# Strand pairing and side-chain packing on a PqqD family protein

A site built from both strands and helices poses a mixed chemical problem. A strand edge offers backbone hydrogen bonds that demand exact geometry, while the surrounding surfaces mingle nonpolar side chains with polar groups that are costly to take out of water. The PqqD family protein of Dyadobacter sediminis presented such a site to a 93-residue minibinder.

Target sequence: MTTYSLKKQDLVHSTFGETSLWMIKENGHIVELNESAQFIIDLLSQQNQTADSILAAVCAEYDVAASECQSDVTQTIDDLVMAGLLDVC

Starting binder: NEFIILFKNDGPFGITEYTLGFREIIRKIRERNLGITKEEIRKVVEEVIDENRDKFAELYKHLKPSERKKKIEKLIKLLVDLVLKYLKEEAEN

Folding the sequences together gives this model.
Amino acid sequence: MTTYSLKKQDLVHSTFGETSLWMIKENGHIVELNESAQFIIDLLSQQNQTADSILAAVCAEYDVAASECQSDVTQTIDDLVMAGLLDVC
Amino acid sequence: NEFIILFKNDGPFGITEYTLGFREIIRKIRERNLGITKEEIRKVVEEVIDENRDKFAELYKHLKPSERKKKIEKLIKLLVDLVLKYLKEEAEN
């Protein structure tokens, strides 16, 4: 039911190796993401997502059970919203 | 706005937030009427990181010196590219 969207118009990013750096234009904050956090952002760059669709994609990509990563995925989504990369729809 | 570093857990989704460095970098570039070149931007980025060396020492306190140096160099490169992208976008709009 809850859908998340990437705030593309408020962001600039750069990538080096497996990490990325994102700047939020509204407040000037910079967020550094590792490869796994960037994977979640890549999903959202393609289309809006629910927490369940993000979890399913993470489980498929990293070959882990949902019960093993659900809390980490949920926390990461919340952190990305709080940091200003994602909107809640 | 102070330079604030937020930790994420060391789990699979590493996120680190920096709240002041970008605006400070842009301010210095504009005050000095610097051009949009990697070399000029890098000098400012290195200056801002050095001005906040105690915060980076705390952030990377668990790393060996060689690992800390690599992380700071990666951050510099990422910041330089980010600043360049931002300034070019701003100039085009």

All structures and binding outcomes described here were computed, and none was measured.

In the starting model, the binder's second strand paired with the backbone of target I30 and E32. The preceding loop set binder F13 against the target's helices, while the binder's third helix lay across the target's strands. Each mutant was made from, and compared with, the best design up to that point, called the current lead.

## The paired strand and its loop

T16D with L82M left the binder's predicted hold on the target far looser. Binder T16, in the second strand, had shared a backbone hydrogen bond with target E32, whereas aspartate only grazed target I30. In the third helix, the new methionine lost target V12 and reached S14 and W22. The pose shifted, and the binder's loop lost some contacts. Aspartate is a poor strand former and may have disturbed the pairing, but this mutant could not separate the two edits.

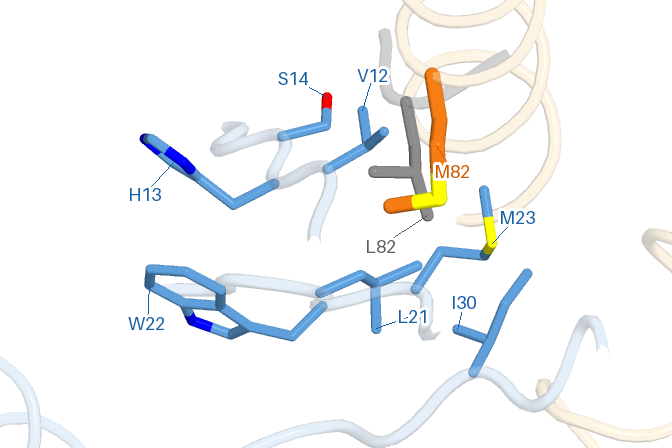
Binder edit L82M, with the old side chain in gray, the new one in orange, and target residues including V12, L21, W22 and M23 in blue. Dashes in these pictures mark polar contacts in a single prediction; the description keeps to bonds found in a majority of the models.

As for F13L, K74R and L79N together, the binder was predicted to bind far worse. Binder F13 had nestled among target S36, A37, I40, V58, D72, V73 and T76, but leucine found no lasting contact. In the third helix, R74 kept target F16 and lost T19, while N79 merely brushed target L21 and I30. The binder moved, and its G14 lost a backbone hydrogen bond to target N34. Removal of the aromatic ring was a plausible cause, although it was not tested alone.

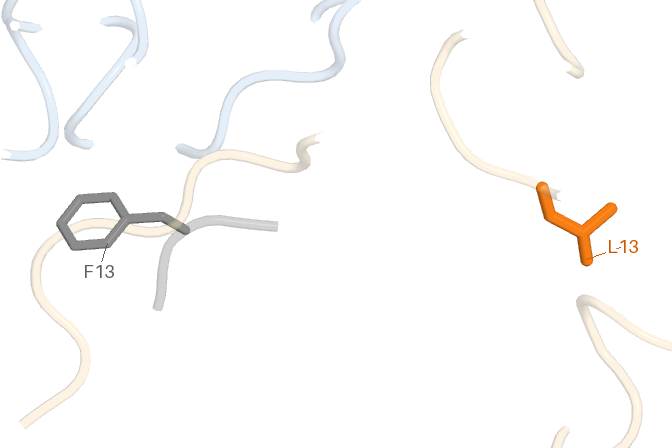
Binder edit F13L, with the old binder laid onto the new pose and no target residue near enough to draw.

## Along the third helix

The S66E mutant was expected to bind about as strongly as the current lead, still the starting design. Neither serine nor glutamate at this third-helix position made steady contact with the target, which probably explained why the added charge mattered so little. The edit was not kept.

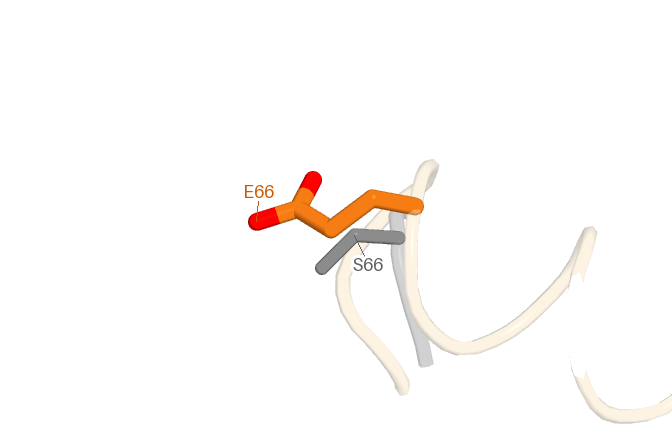
Binder edit S66E, with no target residue near enough to draw.

With K85R, the modelled binder bound the target much as before. Arginine preserved the hydrogen bond from the third helix to the backbone of target H13. It gave up the lysine's packing against target V12, while binder D81 gained contact with target S14. These small changes may have balanced, and lysine stayed.

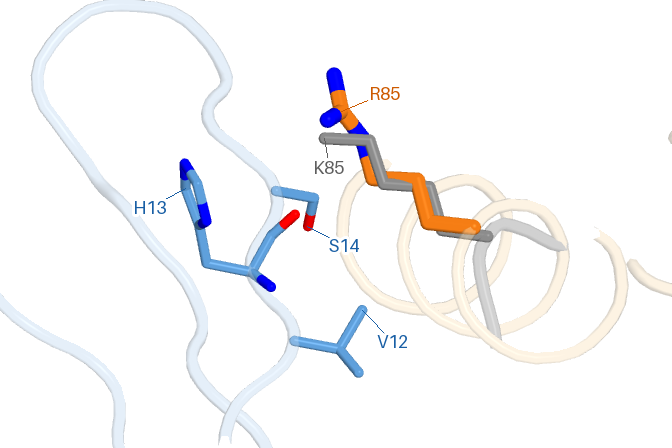
Binder edit K85R beside target V12, H13 and S14.

## The strand edge and its flanks

E17L, T19L and L20N together tightened the predicted hold on the target. In the second strand, binder E17 had hydrogen-bonded to target H29 and packed against V31 and A83, yet its leucine replacement made only glancing contacts. Binder L19 rested against target H29 as threonine had, and loop position 20 had no steady partner before or after. The contacts did not explain the gain, though a leucine may have cost less to strip of water than a glutamate. All three edits entered the current lead.

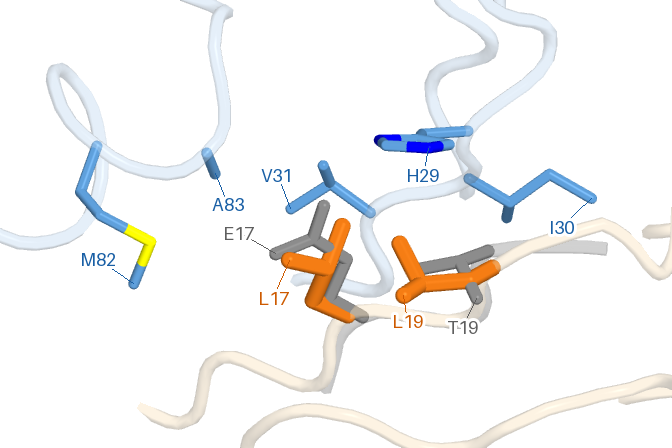
Binder edits E17L and T19L with target H29, I30, V31, M82 and A83.

When F13H, R23M and L75A were combined, the binder ended up binding far worse in the prediction. The loop histidine made a backbone hydrogen bond to target T76 but reproduced none of the phenylalanine's packing. In the first helix, methionine lost the arginine's hydrogen bonds to the backbone of target E26 and N27, and in the third, alanine scarcely reached target L21. Binder hydrogen bonds to target N34 and E32 also disappeared. As with F13L, the result suggested a need for a large nonpolar ring, though the accompanying edits could have contributed.

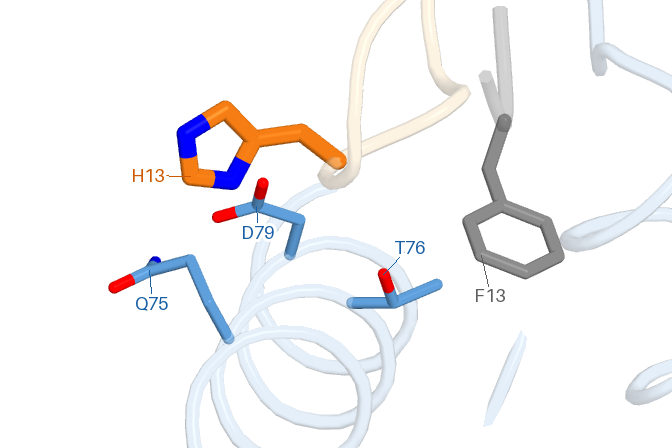
Binder edit F13H with target Q75, T76 and D79, the old binder laid onto the new pose.

## The helix against the sheet face

The L75E mutant was predicted to bind less strongly than the current lead. Binder L75 had packed against target L21, whereas glutamate lost that contact and lay close to target E32. Binder L82 also lost touch with target S14. Exchanging nonpolar packing for repulsion between carboxylates was the likely penalty.

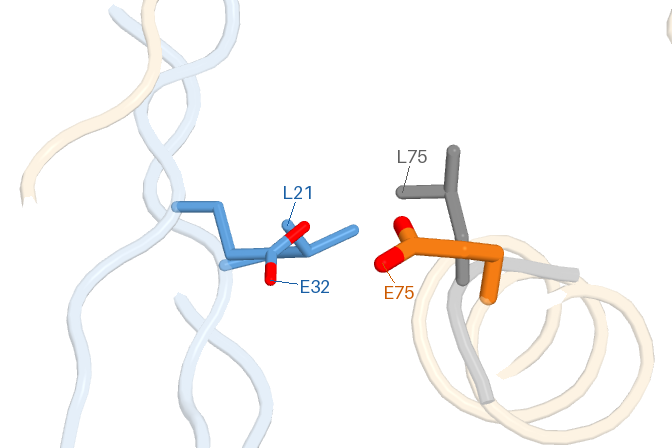
Binder edit L75E with target L21 and E32.

Carrying K74F, the binder was computed to bind the target less readily. In the current lead, binder K74 packed against target F16 and T19 and hydrogen-bonded to T19. Phenylalanine kept the packing without that bond, and the backbone hydrogen bond from binder L78 to target S14 was lost as well. The rigid ring may have sat awkwardly between helix and sheet.

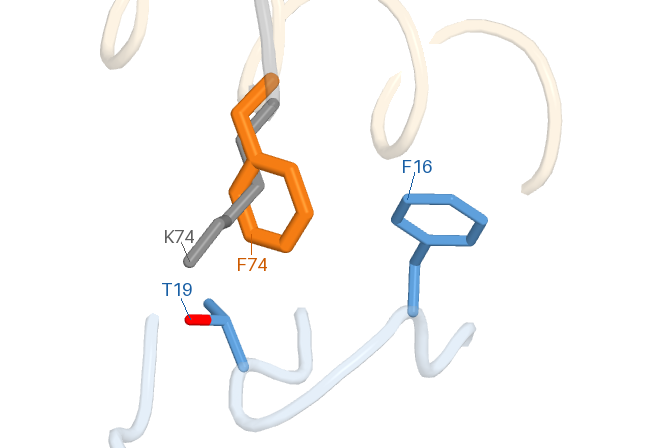
Binder edit K74F with target F16 and T19.

L82M on its own left the predicted hold looser. Binder L82 had fitted among target V12, H13, S14, L21, M23 and I30, and methionine surrendered H13 and I30 while gaining W22. New backbone hydrogen bonds from binder N20 and F22 to target H29 and G28, respectively, did not make up the difference. A compact, branched side chain apparently suited this patch better than a long, flexible one, and leucine stayed.

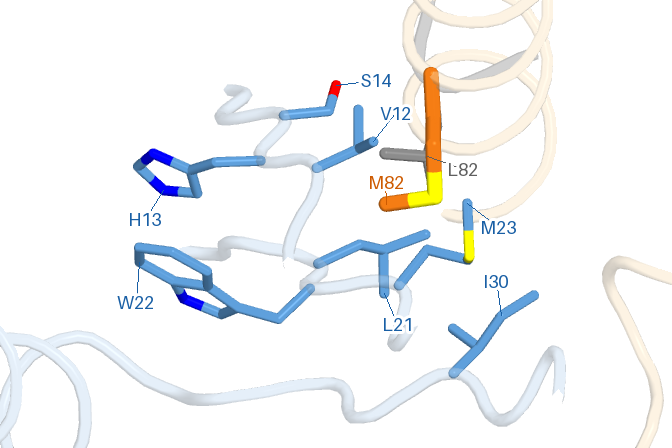
Binder edit L82M among target V12, H13, S14, L21, W22, M23 and I30.

## The binder's strands and first helix

As for I15V with R23S, the binder was expected to bind about as well as before. Valine in the second strand maintained the isoleucine's packing against target L33 and L80. Serine in the first helix lost the hydrogen bonds to target E26 and N27, suggesting that they contributed little, perhaps because water competed for them. Neither edit was retained.

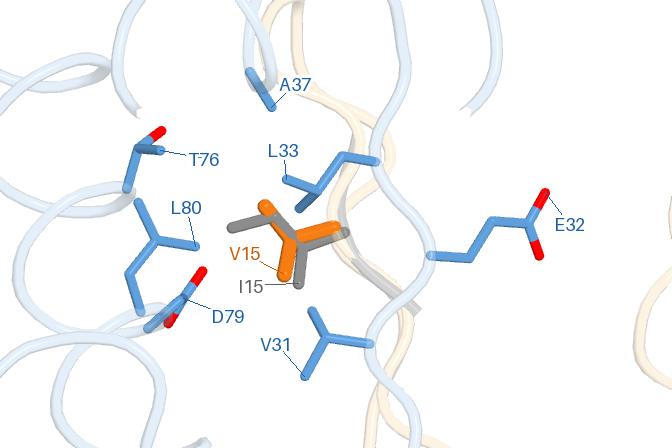
Binder edit I15V with target residues including L33, A37, T76 and L80.

The mutant combining F7H, L17M and F22L was predicted to bind about as strongly as the current lead. In the first strand, histidine lost the phenylalanine's contacts with target D79 and M82, while binder M17 reached target A83. In the first helix, L22 kept target M23 and I30 and added packing and a backbone hydrogen bond with G28, but binder R23 lost its contacts. Gains and losses may have cancelled, and the lead was unchanged.

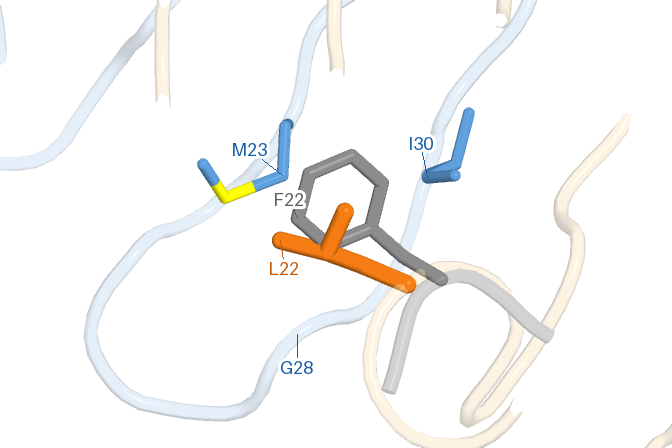
Binder edit F22L with target M23, G28 and I30.

With L19F, F22L and D81E, the modelled binder bound the target less readily. Binder F19 still lay against target H29, binder L22 again engaged target G28, and third-helix position 81 only skimmed target S14 with either acid. Binder N20 gained a backbone hydrogen bond to target H29, while binder L82 lost target S14. The contacts offered no clear explanation. Since F22L had also appeared in a neutral mutant, suspicion fell tentatively on the other two edits.

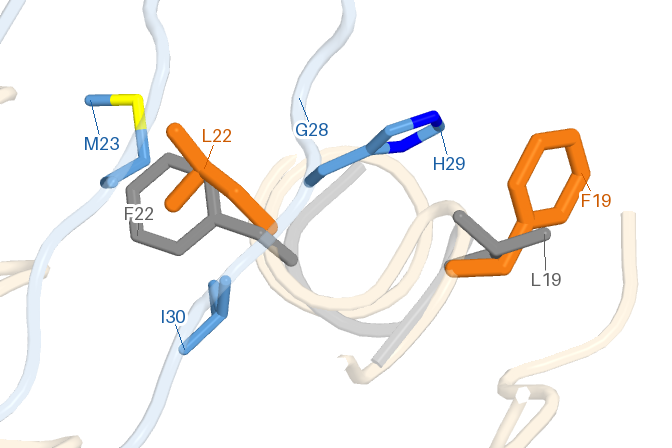
Binder edits F22L and L19F with target M23, G28, H29 and I30.

## The contact face of the third helix

K74I made the predicted hold tighter than that of the current lead. Isoleucine packed against target F16 and T19 and, like phenylalanine, gave up the lysine's hydrogen bond to T19. Loss of that bond alone therefore could not account for the K74F result. Shape seemed to matter, with a branched aliphatic group perhaps fitting better than either a charged chain or a broad ring. K74I was carried forward.

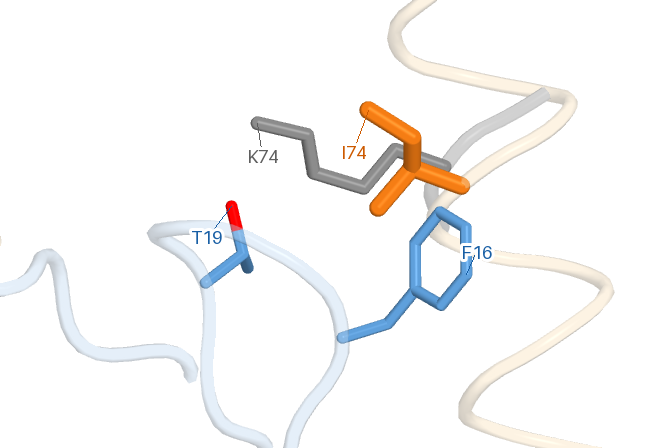
Binder edit K74I with target F16 and T19.

In the case of L79D with L82W, predicted binding ended up far worse. Both binder leucines had packed against target L21, and L82 had also met target V12, H13, S14 and M23. The mutant could not be placed reliably on the target, so its contacts were unknown. A charge on a nonpolar surface, an oversized ring, or both may have disrupted the fit.

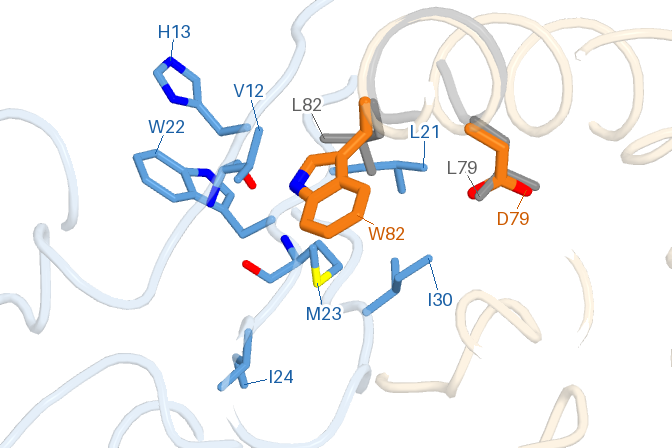
Binder edits L82W and L79D, laid onto the earlier design's pose, with target residues including V12, L21, M23 and I30.

## The margins of the interface

The mutant bearing F7I and K8L was predicted to bind more strongly. In the first strand, binder F7 had touched target D79 and M82, while K8 had no steady partner. Afterwards the roles were exchanged, with I7 disengaged and L8 lying against target D79 and A83. Binder I15 also gained target D79, although binder L82 lost target M23. Better nonpolar packing on the target helix was a reasonable inference, but neither edit was isolated. Both joined the current lead.

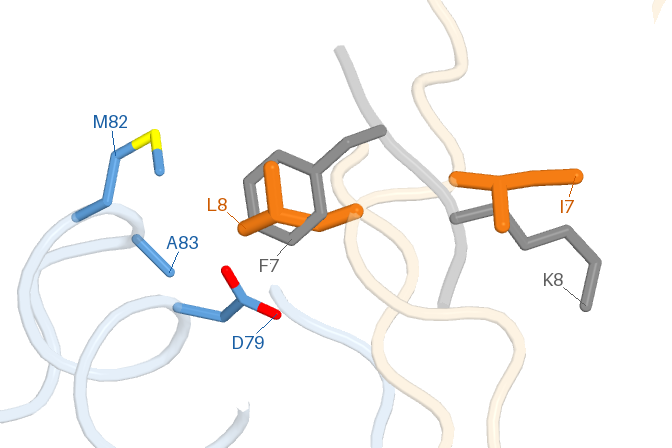
Binder edits K8L and F7I with target D79, M82 and A83.

Given K85R in this new background, the binder was expected to bind the target much as before. Arginine kept both the packing against target V12 and the hydrogen bond to the backbone of H13, and binder L82 regained target M23. The two basic side chains again seemed interchangeable, and the edit was not adopted.

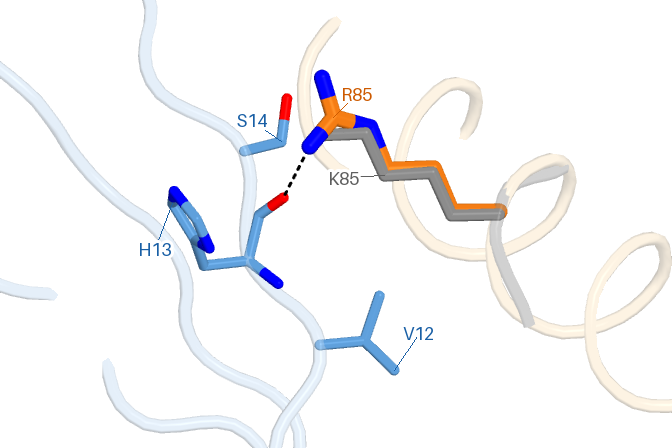
Binder edit K85R with target V12, H13 and S14.

## The interface as a whole

The best design carried F7I, K8L, E17L, T19L, L20N and K74I. It was predicted to bind far better than the starting binder, and its interface was modelled with confidence.

Final binder: NEFIILILNDGPFGITLYLNGFREIIRKIRERNLGITKEEIRKVVEEVIDENRDKFAELYKHLKPSERKKKIEILIKLLVDLVLKYLKEEAEN

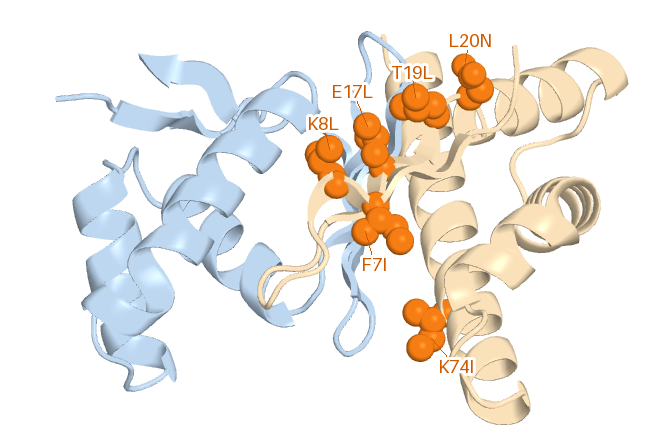
The final complex, with the target in pale blue, the binder in pale orange and the side chains that differ from the start as orange spheres.

The predictions favored a binder that paired its backbone with target N34, E32 and I30 through G14, T16 and Y18, and seated phenylalanine 13 against the target's helices. Across the sheet face they favored branched aliphatic side chains, with isoleucine at binder position 74 against target F16 and T19, and leucines at binder positions 75, 78, 79 and 82 around target L21. Single edits supported the choices at 74, 75 and 82, whereas 78 was never varied. Leucines at binder positions 8, 17 and 19 were favored only as parts of combined edits. Binder position 85 accepted lysine or arginine, and 15, 23 and 66 appeared tolerant of the changes tried in neutral mutants.

The predictions disfavored an acid at binder position 75 near target E32, phenylalanine at 74 and methionine at 82. The largest predicted losses came from combinations that replaced binder F13, put aspartate at position 16 of the paired strand, or brought charge and bulk to positions 79 and 82.